The target is an MGH1-like glycoside hydrolase domain-containing protein from Bacillota, or possibly one domain of it: MLGDPKLTTYIPEDIKNNLVSTLSSKRYLTEWGVATEAIDSPLYEDDAYWRGAIWGPTTLLLVGALEECEEIKLAEEIADKYCRLTSENGFAENFNAHTGEPLRDRSFAWTASSFLYLAAKLS

The starting design is an 86-residue helical minibinder: QNIFDFLSSMASPGSPSEFKKFAKDFLEFMVEGDGFEELAKEKADSVNYAILTLMTLQLAKIVIDFSDDEELVEKALKKLKKVLSQ

Here is the predicted structure of the unmutated complex.
């Protein structure tokens, strides 16, 4: 009987509002997208994979989850930033959150599929 | 093993069945690995808190959409709600 409940009921409303506030703050949402560490954190590193760098898979999944939470404007903003980032700087594995500069592998299949999916959502 | 070491070990999914496998492996990391223990330690205003929470939700949705492993999804979502209520 409980085969398909609305999944957003598993996140209390005050928690959702806090997540939205966090993801929209300039500490995490840069000109280039969602950093994986706060850019002002002592844990932040420009090129240490998940210590700040922007990644396609996390961007893709965060956009999808925000849409499920009916946070459409933030989801579109994040998707637009990532699509611009990859259009300008190529399909690198990850990107410097401060500058958008491509990092690591410069031809990364997951980045390409993330771009295509997000670009389709925006059109 | 933290969430980012887990994510770094994942192969890029190129097909729906590979993406389904990725989603199940992530939910297993959350439920049976260290994922929810990591989430319980995160500050509510950290991006890791947002990533772990929202990715769990989204990947659970993906597994349900493939009509697969409802028991794993239910366990993951119940644990998510419990951790978020702390």
């Amino acid at each position: 009987m409980l085969g398909d409940p609305k999944l957003t009921t598993y996140i209390p409303e005050d928690i959702k509002n806090n997540l939205v506030s966090t993801l929209s703050s300039k500490r995490y949402l840069t000109e280039w997208g969602v950093a994986t560490e706060a850019i002002d954190s002592p844990l932040y590193e420009d090129d240490a994979y998940w210590r700040g760098a922007i990644w396609g898979p996390t961007t893709l999944l965060l956009v999808g989850a925000l849409e499920e939470c009916e946070e459409i404007k933030l989801a579109e903003e994040i998707a637009d930033k990532y699509c611009r980032l990859t259009s300008e700087n190529g399909f690198a594995e990850n990107f410097n959150a401060h500058t958008g500069e491509p990092l690591r592998d410069r031809s990364f299949a997951w980045t390409a599929s993330s771009f295509l999916y997000l670009a389709a959502k925006l059109s | 093993q933290n969430i980012f070491d887990f994510l770094s070990s994942m192969a890029s999914p190129g097909s729906p069945s590979e993406f389904k496998k990725f989603a199940k492996d992530f939910l297993e990391f959350m439920v049976e690995g260290d994922g929810f223990e990591e989430l319980a330690k995160e500050k509510a205003d950290s991006v890791n808190y947002a990533i772990l929470t929202l990715m769990t939700l989204q990947l659970a949705k993906i597994v349900i959409d493939f009509s697969d492993d409802e028991e794993l999804v239910e366990k993951a979502l119940k644990k998510l709600k419990k951790v978020l209520s702390q």

The binder's fourth helix lies along a largely hydrophobic surface that includes the target's L7, I11, L19, L23, L61, L62 and A65, and begins near its loop residues Y28 and T36. The first helix meets the target's W50 and W110, and the fifth meets its Y10 to I15 stretch.

All structures and outcomes here are computed predictions, and none comes from an assay. Mutations are always in the binder, and each variant is compared with the baseline, the best design so far.

## Positions 62 and 77

Is I62V + L77Y's counterpart in size, a smaller side chain paired with a larger one, an improvement or a regression? I62->V + L77->Y is a predicted regression. The binder's I62 only grazes target L61, but its L77 rests against target Y10. Neither replacement holds a contact, and binder K81 also leaves Y10, suggesting that the fifth helix sits less snugly.

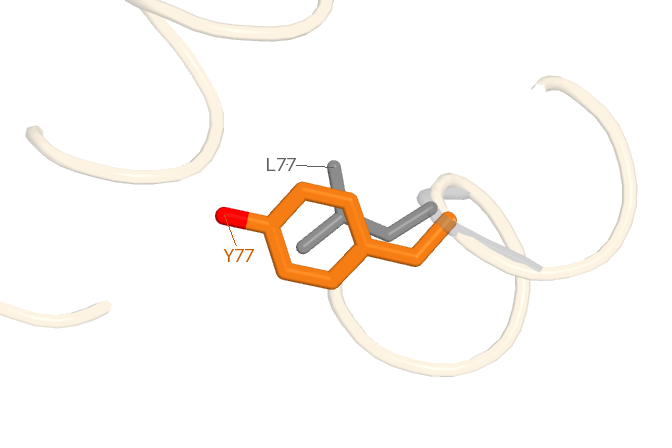
L77->Y, with the old binder laid onto the new pose, the old side chain gray and the new one orange; target residues, blue in these close-ups, are too distant to be drawn here. These views use one predicted model apiece and draw its polar contacts as dashes; the text counts only contacts that most of the models share.

## Positions 13 and 58

Would P13->V + Q58->L make the binder better? Probably not; predicted binding looks about the same. Leucine covers target L61, G64 and A65 as glutamine does, so this patch appears to accept a nonpolar side chain. Valine gives up proline's contact with target W110, but binder A11 reaches that ring instead, perhaps compensating.

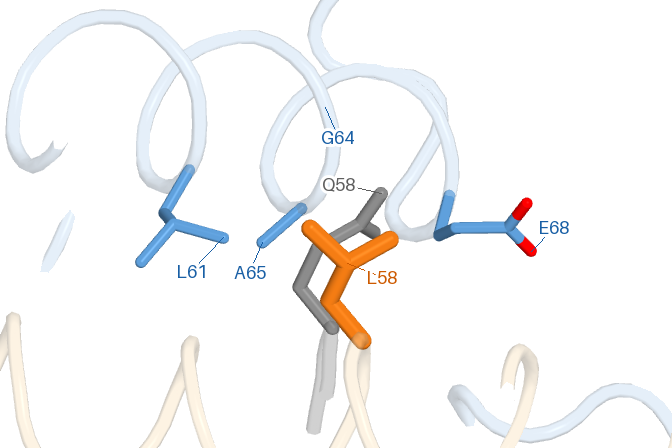
Q58->L beside target L61, G64, A65 and E68.

## Positions 7 and 46

Is L7->Y + S46->H harmful or helpful? Harmful, the prediction suggests. Tyrosine still meets target W50, while histidine loses serine's faint touch on target T22 and Y28. The binder shifts, gaining a salt bridge from its E42 to target R51 but losing packing on target L23, T36 and W110. The added bulk may unsettle the fit.

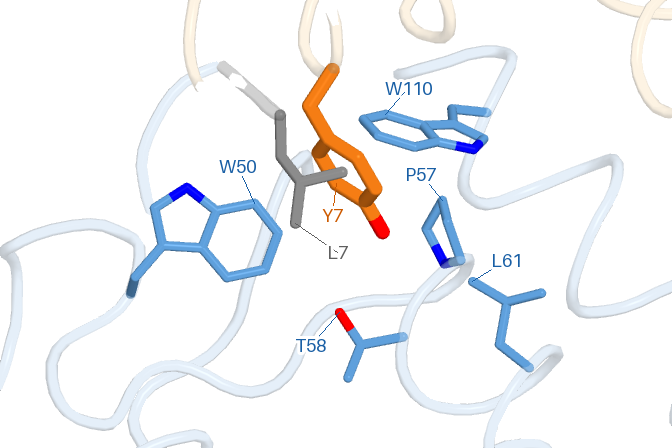
L7->Y with target W50, P57, T58, L61 and W110.

## Positions 22 and 57

If we make F22->I + L57->I, do we lose affinity? Yes, predicted affinity falls. Isoleucine at 57 keeps target L7 and I11 and adds T8. At 22, the shorter side chain no longer reaches target W110. Losing that aromatic pairing could matter, although it also disappears in the P13->V + Q58->L variant without a net cost.

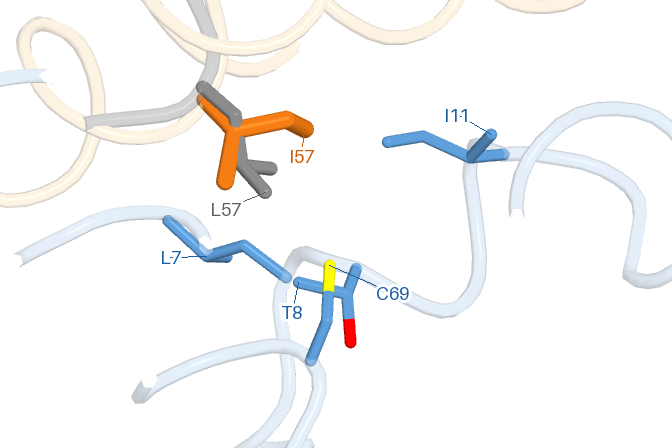
L57->I among target L7, T8, I11 and C69.

## Positions 51 and 54

Does I51->V + L54->N improve complementarity with the target? No, modelled binding worsens sharply, and no reliable pose emerges. In the baseline, binder I51 merely brushes target T36 and L62, whereas L54 nestles among target L19, L62 and A65. A polar amide there would probably shed water without finding hydrogen-bond partners.

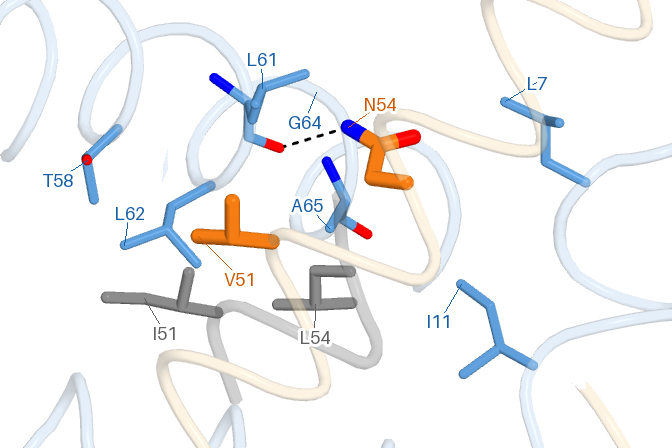
L54->N + I51->V, with target residues including I11, L61, L62 and A65.

## Positions 46 and 54

Is S46->R + L54->K an improvement or a regression? A large predicted regression, again without a trustworthy pose. Binder S46 is marginal to the interface, so suspicion falls on lysine, which would bury a charge in leucine's hydrophobic seat. The arginine may contribute too.

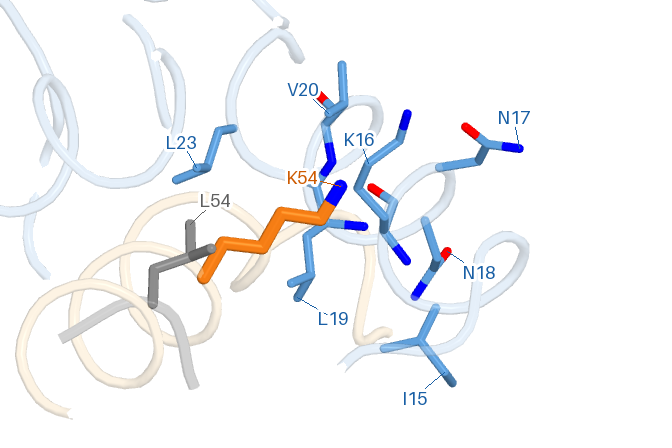
L54->K, laid onto the earlier design's pose, near target I15, N18, L19 and L23.

## Positions 58 and 77

Would Q58->N + L77->Q make the binder better? Probably not; it looks worse in the model. Asparagine keeps the old packing and hydrogen-bonds to the backbone of target L61, while glutamine touches target L7 as well as Y10. But the binder moves, losing its S8 hydrogen bond to target W50 and packing on target L23 and I11. Local gains may be outweighed by losses elsewhere.

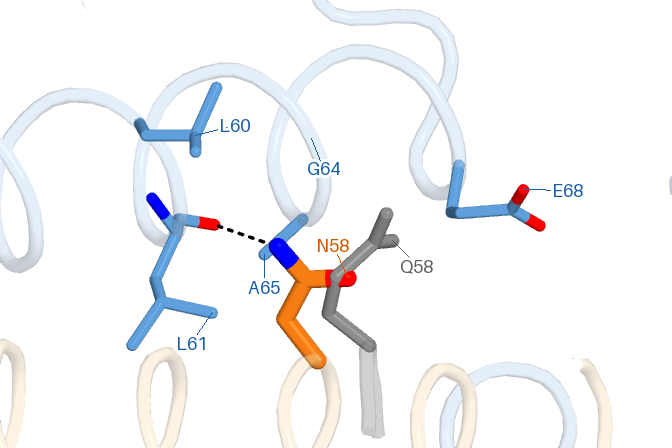
Q58->N beside target L60, L61, G64, A65 and E68.

## Positions 54 and 78

Is L54->V + K78->D harmful or helpful? Very harmful, by prediction, and the binding pose is uncertain. Valine is hydrophobic but shorter than leucine, and may leave a gap against target L19, L62 and A65. Aspartate reverses the charge at a position that hardly meets target Y10, and its share of the damage is unknown.

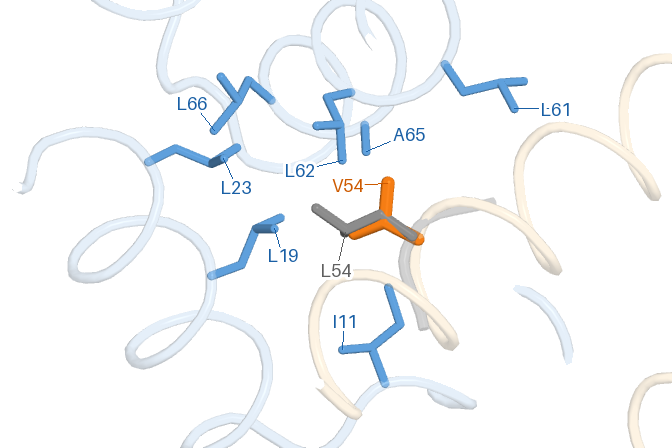
L54->V with target residues including L19, L23, L62 and A65.

## Positions 50 and 54

If we make A50->V + L54->I, do we lose affinity? Yes, it is expected to fall, with no dependable pose to inspect. Valine may crowd target L23, where alanine fits. Isoleucine matches leucine's size but branches nearer the backbone. Every replacement of binder L54 accompanies a loss, suggesting that its shape matters, though none is tested alone.

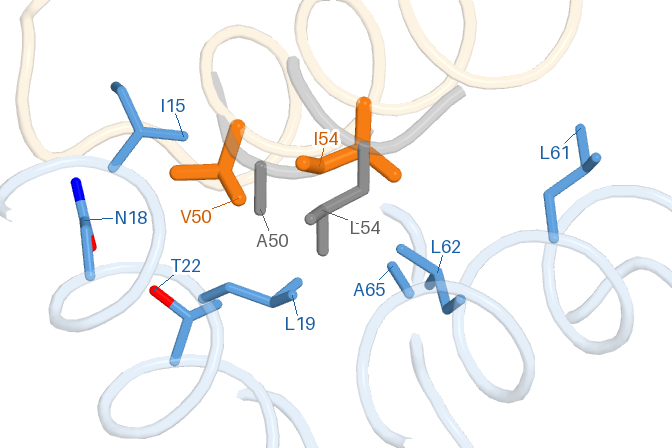
L54->I + A50->V, with target residues including L19, T22, L62 and A65.

## Positions 47 and 84

Does V47->A + L84->M improve complementarity? No, computed binding is essentially unchanged. Alanine lets go of target T36 but stays on Y28, adding a hydrogen bond to it through the binder's backbone. Methionine keeps target I11 and I15 while losing P12. Both positions seem adaptable, but the starting design remains the baseline.

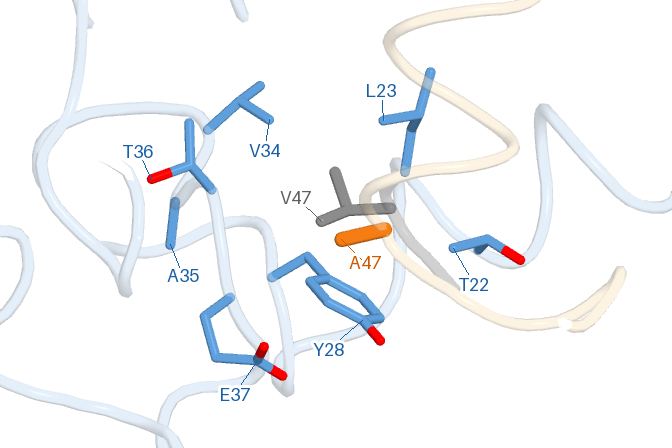
V47->A near target residues including Y28, T36 and E37.

## Positions 47 and 48

Is V47->E + N48->R an improvement or a regression? A large predicted improvement, and it becomes the baseline. Valine lies against target Y28 and T36; glutamate keeps Y28 and forms a salt bridge with target R27. Asparagine scarcely reaches target T36, whereas arginine extends across Y28, T36 and R51, hydrogen-bonds to the backbone of W50, and bonds to Y28 through its own backbone.

The pose shifts, pairing binder E42 with target R51 and binder S46 with target E37. Long, charged side chains seem to suit these polar loops, even though the new arginine lies near the like-charged R51. Neither mutation can be credited alone.

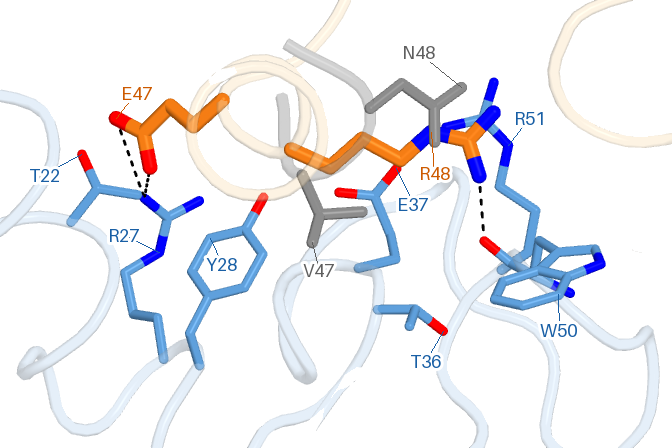
V47->E + N48->R, with the old binder laid onto the new pose, among target R27, Y28, T36, E37, W50 and R51.

## Positions 57 and 58

Would L57->F + Q58->E make this new baseline better? Probably not; predicted binding is worse. Phenylalanine spreads from target L7 to T8 and I11, and glutamate retains glutamine's contacts, including a hydrogen bond to the backbone of target A65. However, the links to target R51 and E37 from binder E42 and S46 vanish. A negative charge near target E68 may also be unwelcome.

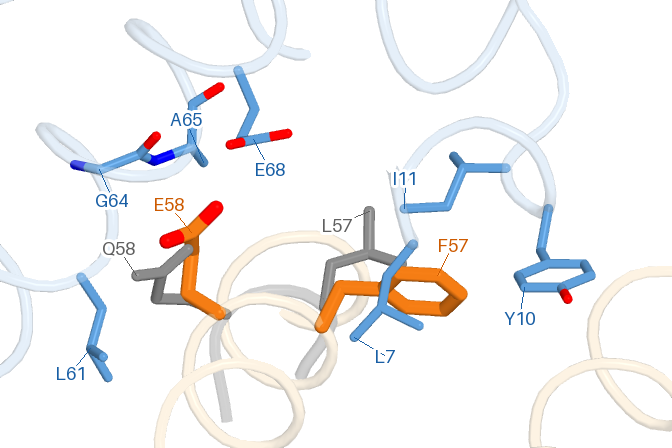
Q58->E + L57->F with target residues including L7, I11, L61, A65 and E68.

## Positions 59 and 77

Is L59->F + L77->F harmful or helpful? Apparently harmful, in the model. The rings touch what the leucines touch, target L61 and Y10 respectively, so their bulk finds no new partners. Binder E42 and S46 again lose their polar links, and R48 stops packing on target Y28, perhaps because larger side chains disturb the helices' seating.

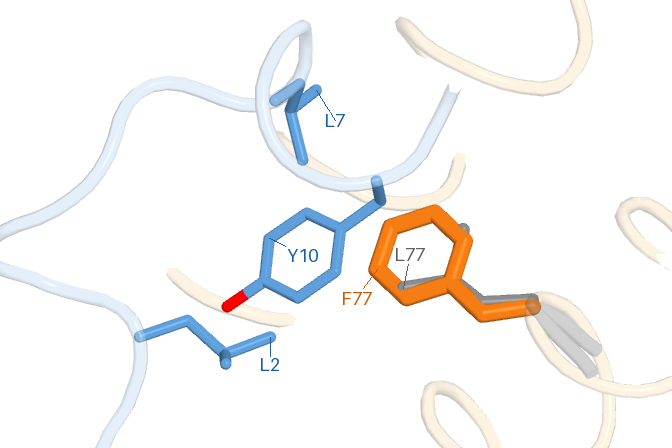
L77->F near target L2, L7 and Y10.

## Positions 16 and 74

If we make P16->N + E74->K, do we lose affinity? Yes, predicted affinity falls steeply. Position 16 has no lasting target contact before or after, and lysine loses only glutamate's light touch on target M1 and L2. Distant links to target R51, E37 and W110 go too. The local contacts do not explain so large a drop.

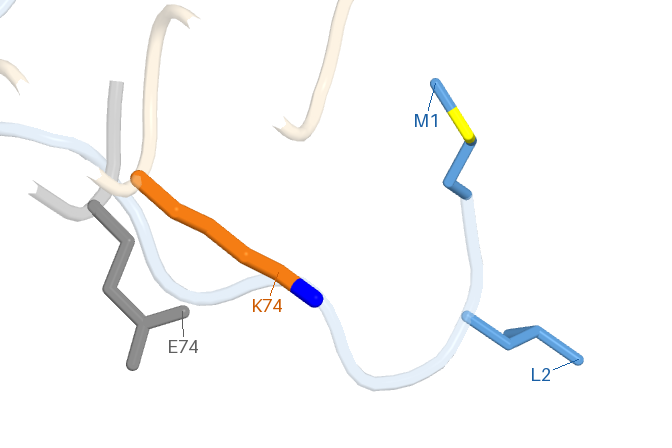
E74->K near target M1 and L2.

## Positions 47 and 58

Does E47->H + Q58->E improve complementarity? No, modelled binding worsens greatly. Histidine hydrogen-bonds to target E37 and the backbone of T36, but the salt bridge to target R27 is gone. Glutamate at 58 keeps its packing, this time without the bond to target A65. Losing the charge pair plausibly hurts, though Q58->E also appears in an earlier weaker variant.

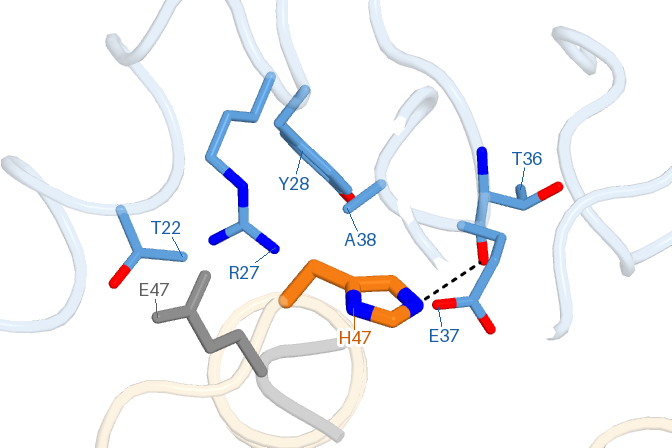
E47->H among target residues including R27, Y28, T36 and E37.

## Positions 60 and 74

Is A60->E + E74->F an improvement or a regression? The prediction is a regression. Glutamate, like alanine, only skims target L7, while phenylalanine turns a faint touch into packing on target L2. That peripheral gain seemingly fails to offset the loss, once more, of binder E42's and S46's links to target R51 and E37.

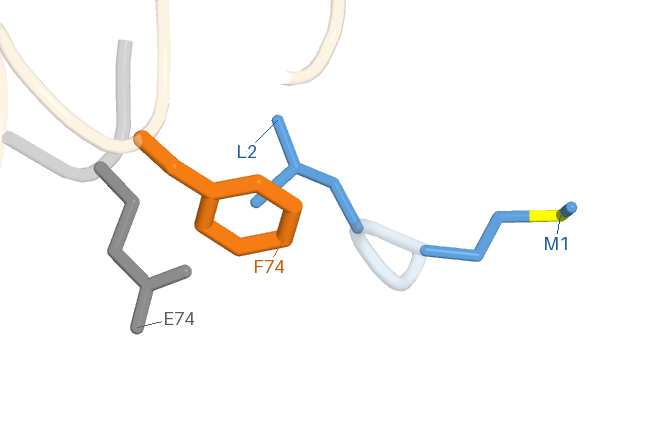
E74->F beside target M1 and L2.

## Positions 64 and 81

Would I64->R + K81->R make the binder better? Probably, yes; predicted binding improves, and both mutations join the baseline. Beforehand, binder I64 and K81 only brush target L2 and Y10 respectively. Now R64 lies on target L7 and hydrogen-bonds to the backbone of P5, while R81 bonds to the backbone of Y10. Arginine's reach and hydrogen-bond donors likely suit exposed carbonyls at this edge. Binder L54 also gains target L23.

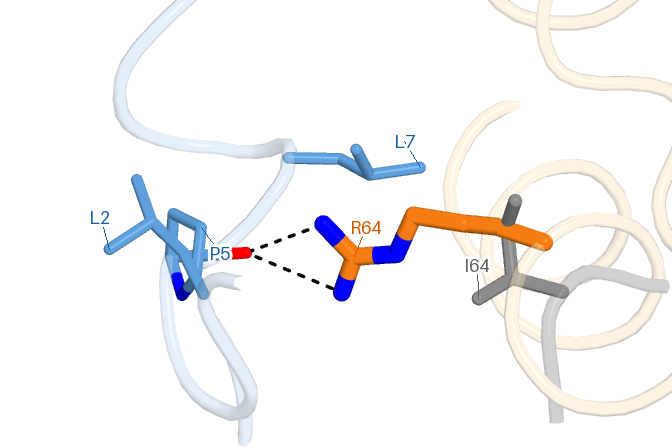
I64->R with target L2, P5 and L7.

## Positions 4 and 70

Is F4->Y + E70->K harmful or helpful? Strongly harmful, as computed. Tyrosine stays on target W50, and position 70 has no stable target contact either way. Binder R48 gains a salt bridge to target E37 but leaves Y28, and S46 loses E37. The mutated residues' own contacts offer little explanation, though this is another glutamate-to-lysine change accompanying a large loss.

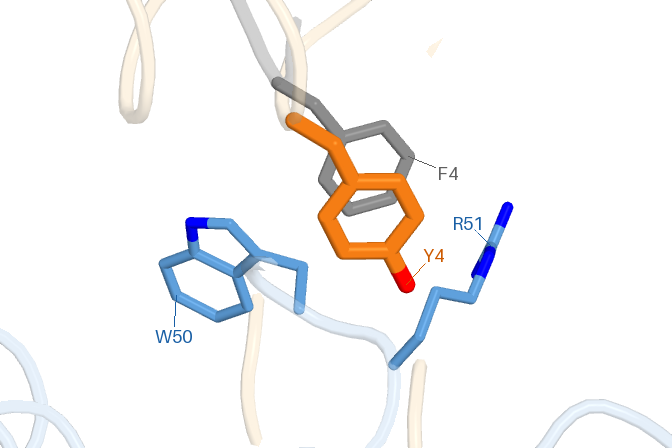
F4->Y beside target W50 and R51.

## What the target wants

The best design carries V47->E + N48->R + I64->R + K81->R, and is predicted to bind far better than the start, with a confidently modelled interface: QNIFDFLSSMASPGSPSEFKKFAKDFLEFMVEGDGFEELAKEKADSERYAILTLMTLQLAKIVRDFSDDEELVEKALKKLRKVLSQ

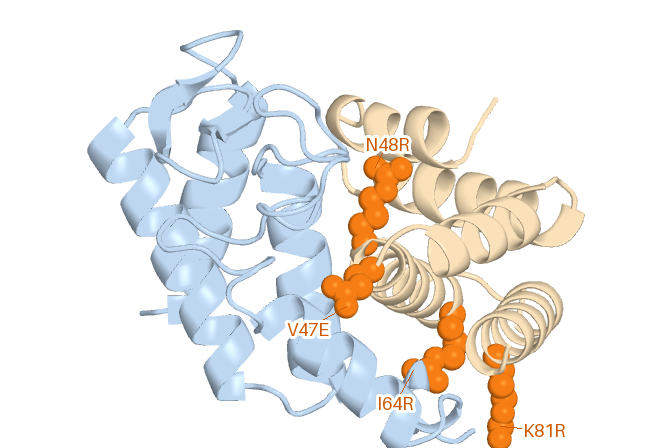
The final complex, with the target pale blue, the binder pale orange and the side chains changed from the start as orange spheres.

The predictions favor a hydrophobic fourth helix with polar anchors at either end. At its center, they favor leucine at binder position 54, against target L19, L23, L62 and A65, supported by a small A50 and by I51, M55, L57 and L59. Position 58 covers target L61, G64 and A65, where glutamine serves and leucine seems tolerated. On the flanks, binder F4, L7 and S8 hold target W50, while L77 and L84 supply aliphatic packing around target Y10 and I11.

At the target's loops, they favor glutamate at binder position 47 facing target R27, together with arginine at 48 across target Y28 and W50, backed by binder E42 and S46. At the other edge, they favor arginines at 64 and 81 that reach the target's backbone.

They weigh against replacing binder L54, putting glutamate or asparagine at 58, adding aromatic bulk at 7, 57, 59 or 77, and changing E70 or E74 to lysine. Because the mutations all come in pairs, these are tendencies rather than isolated effects.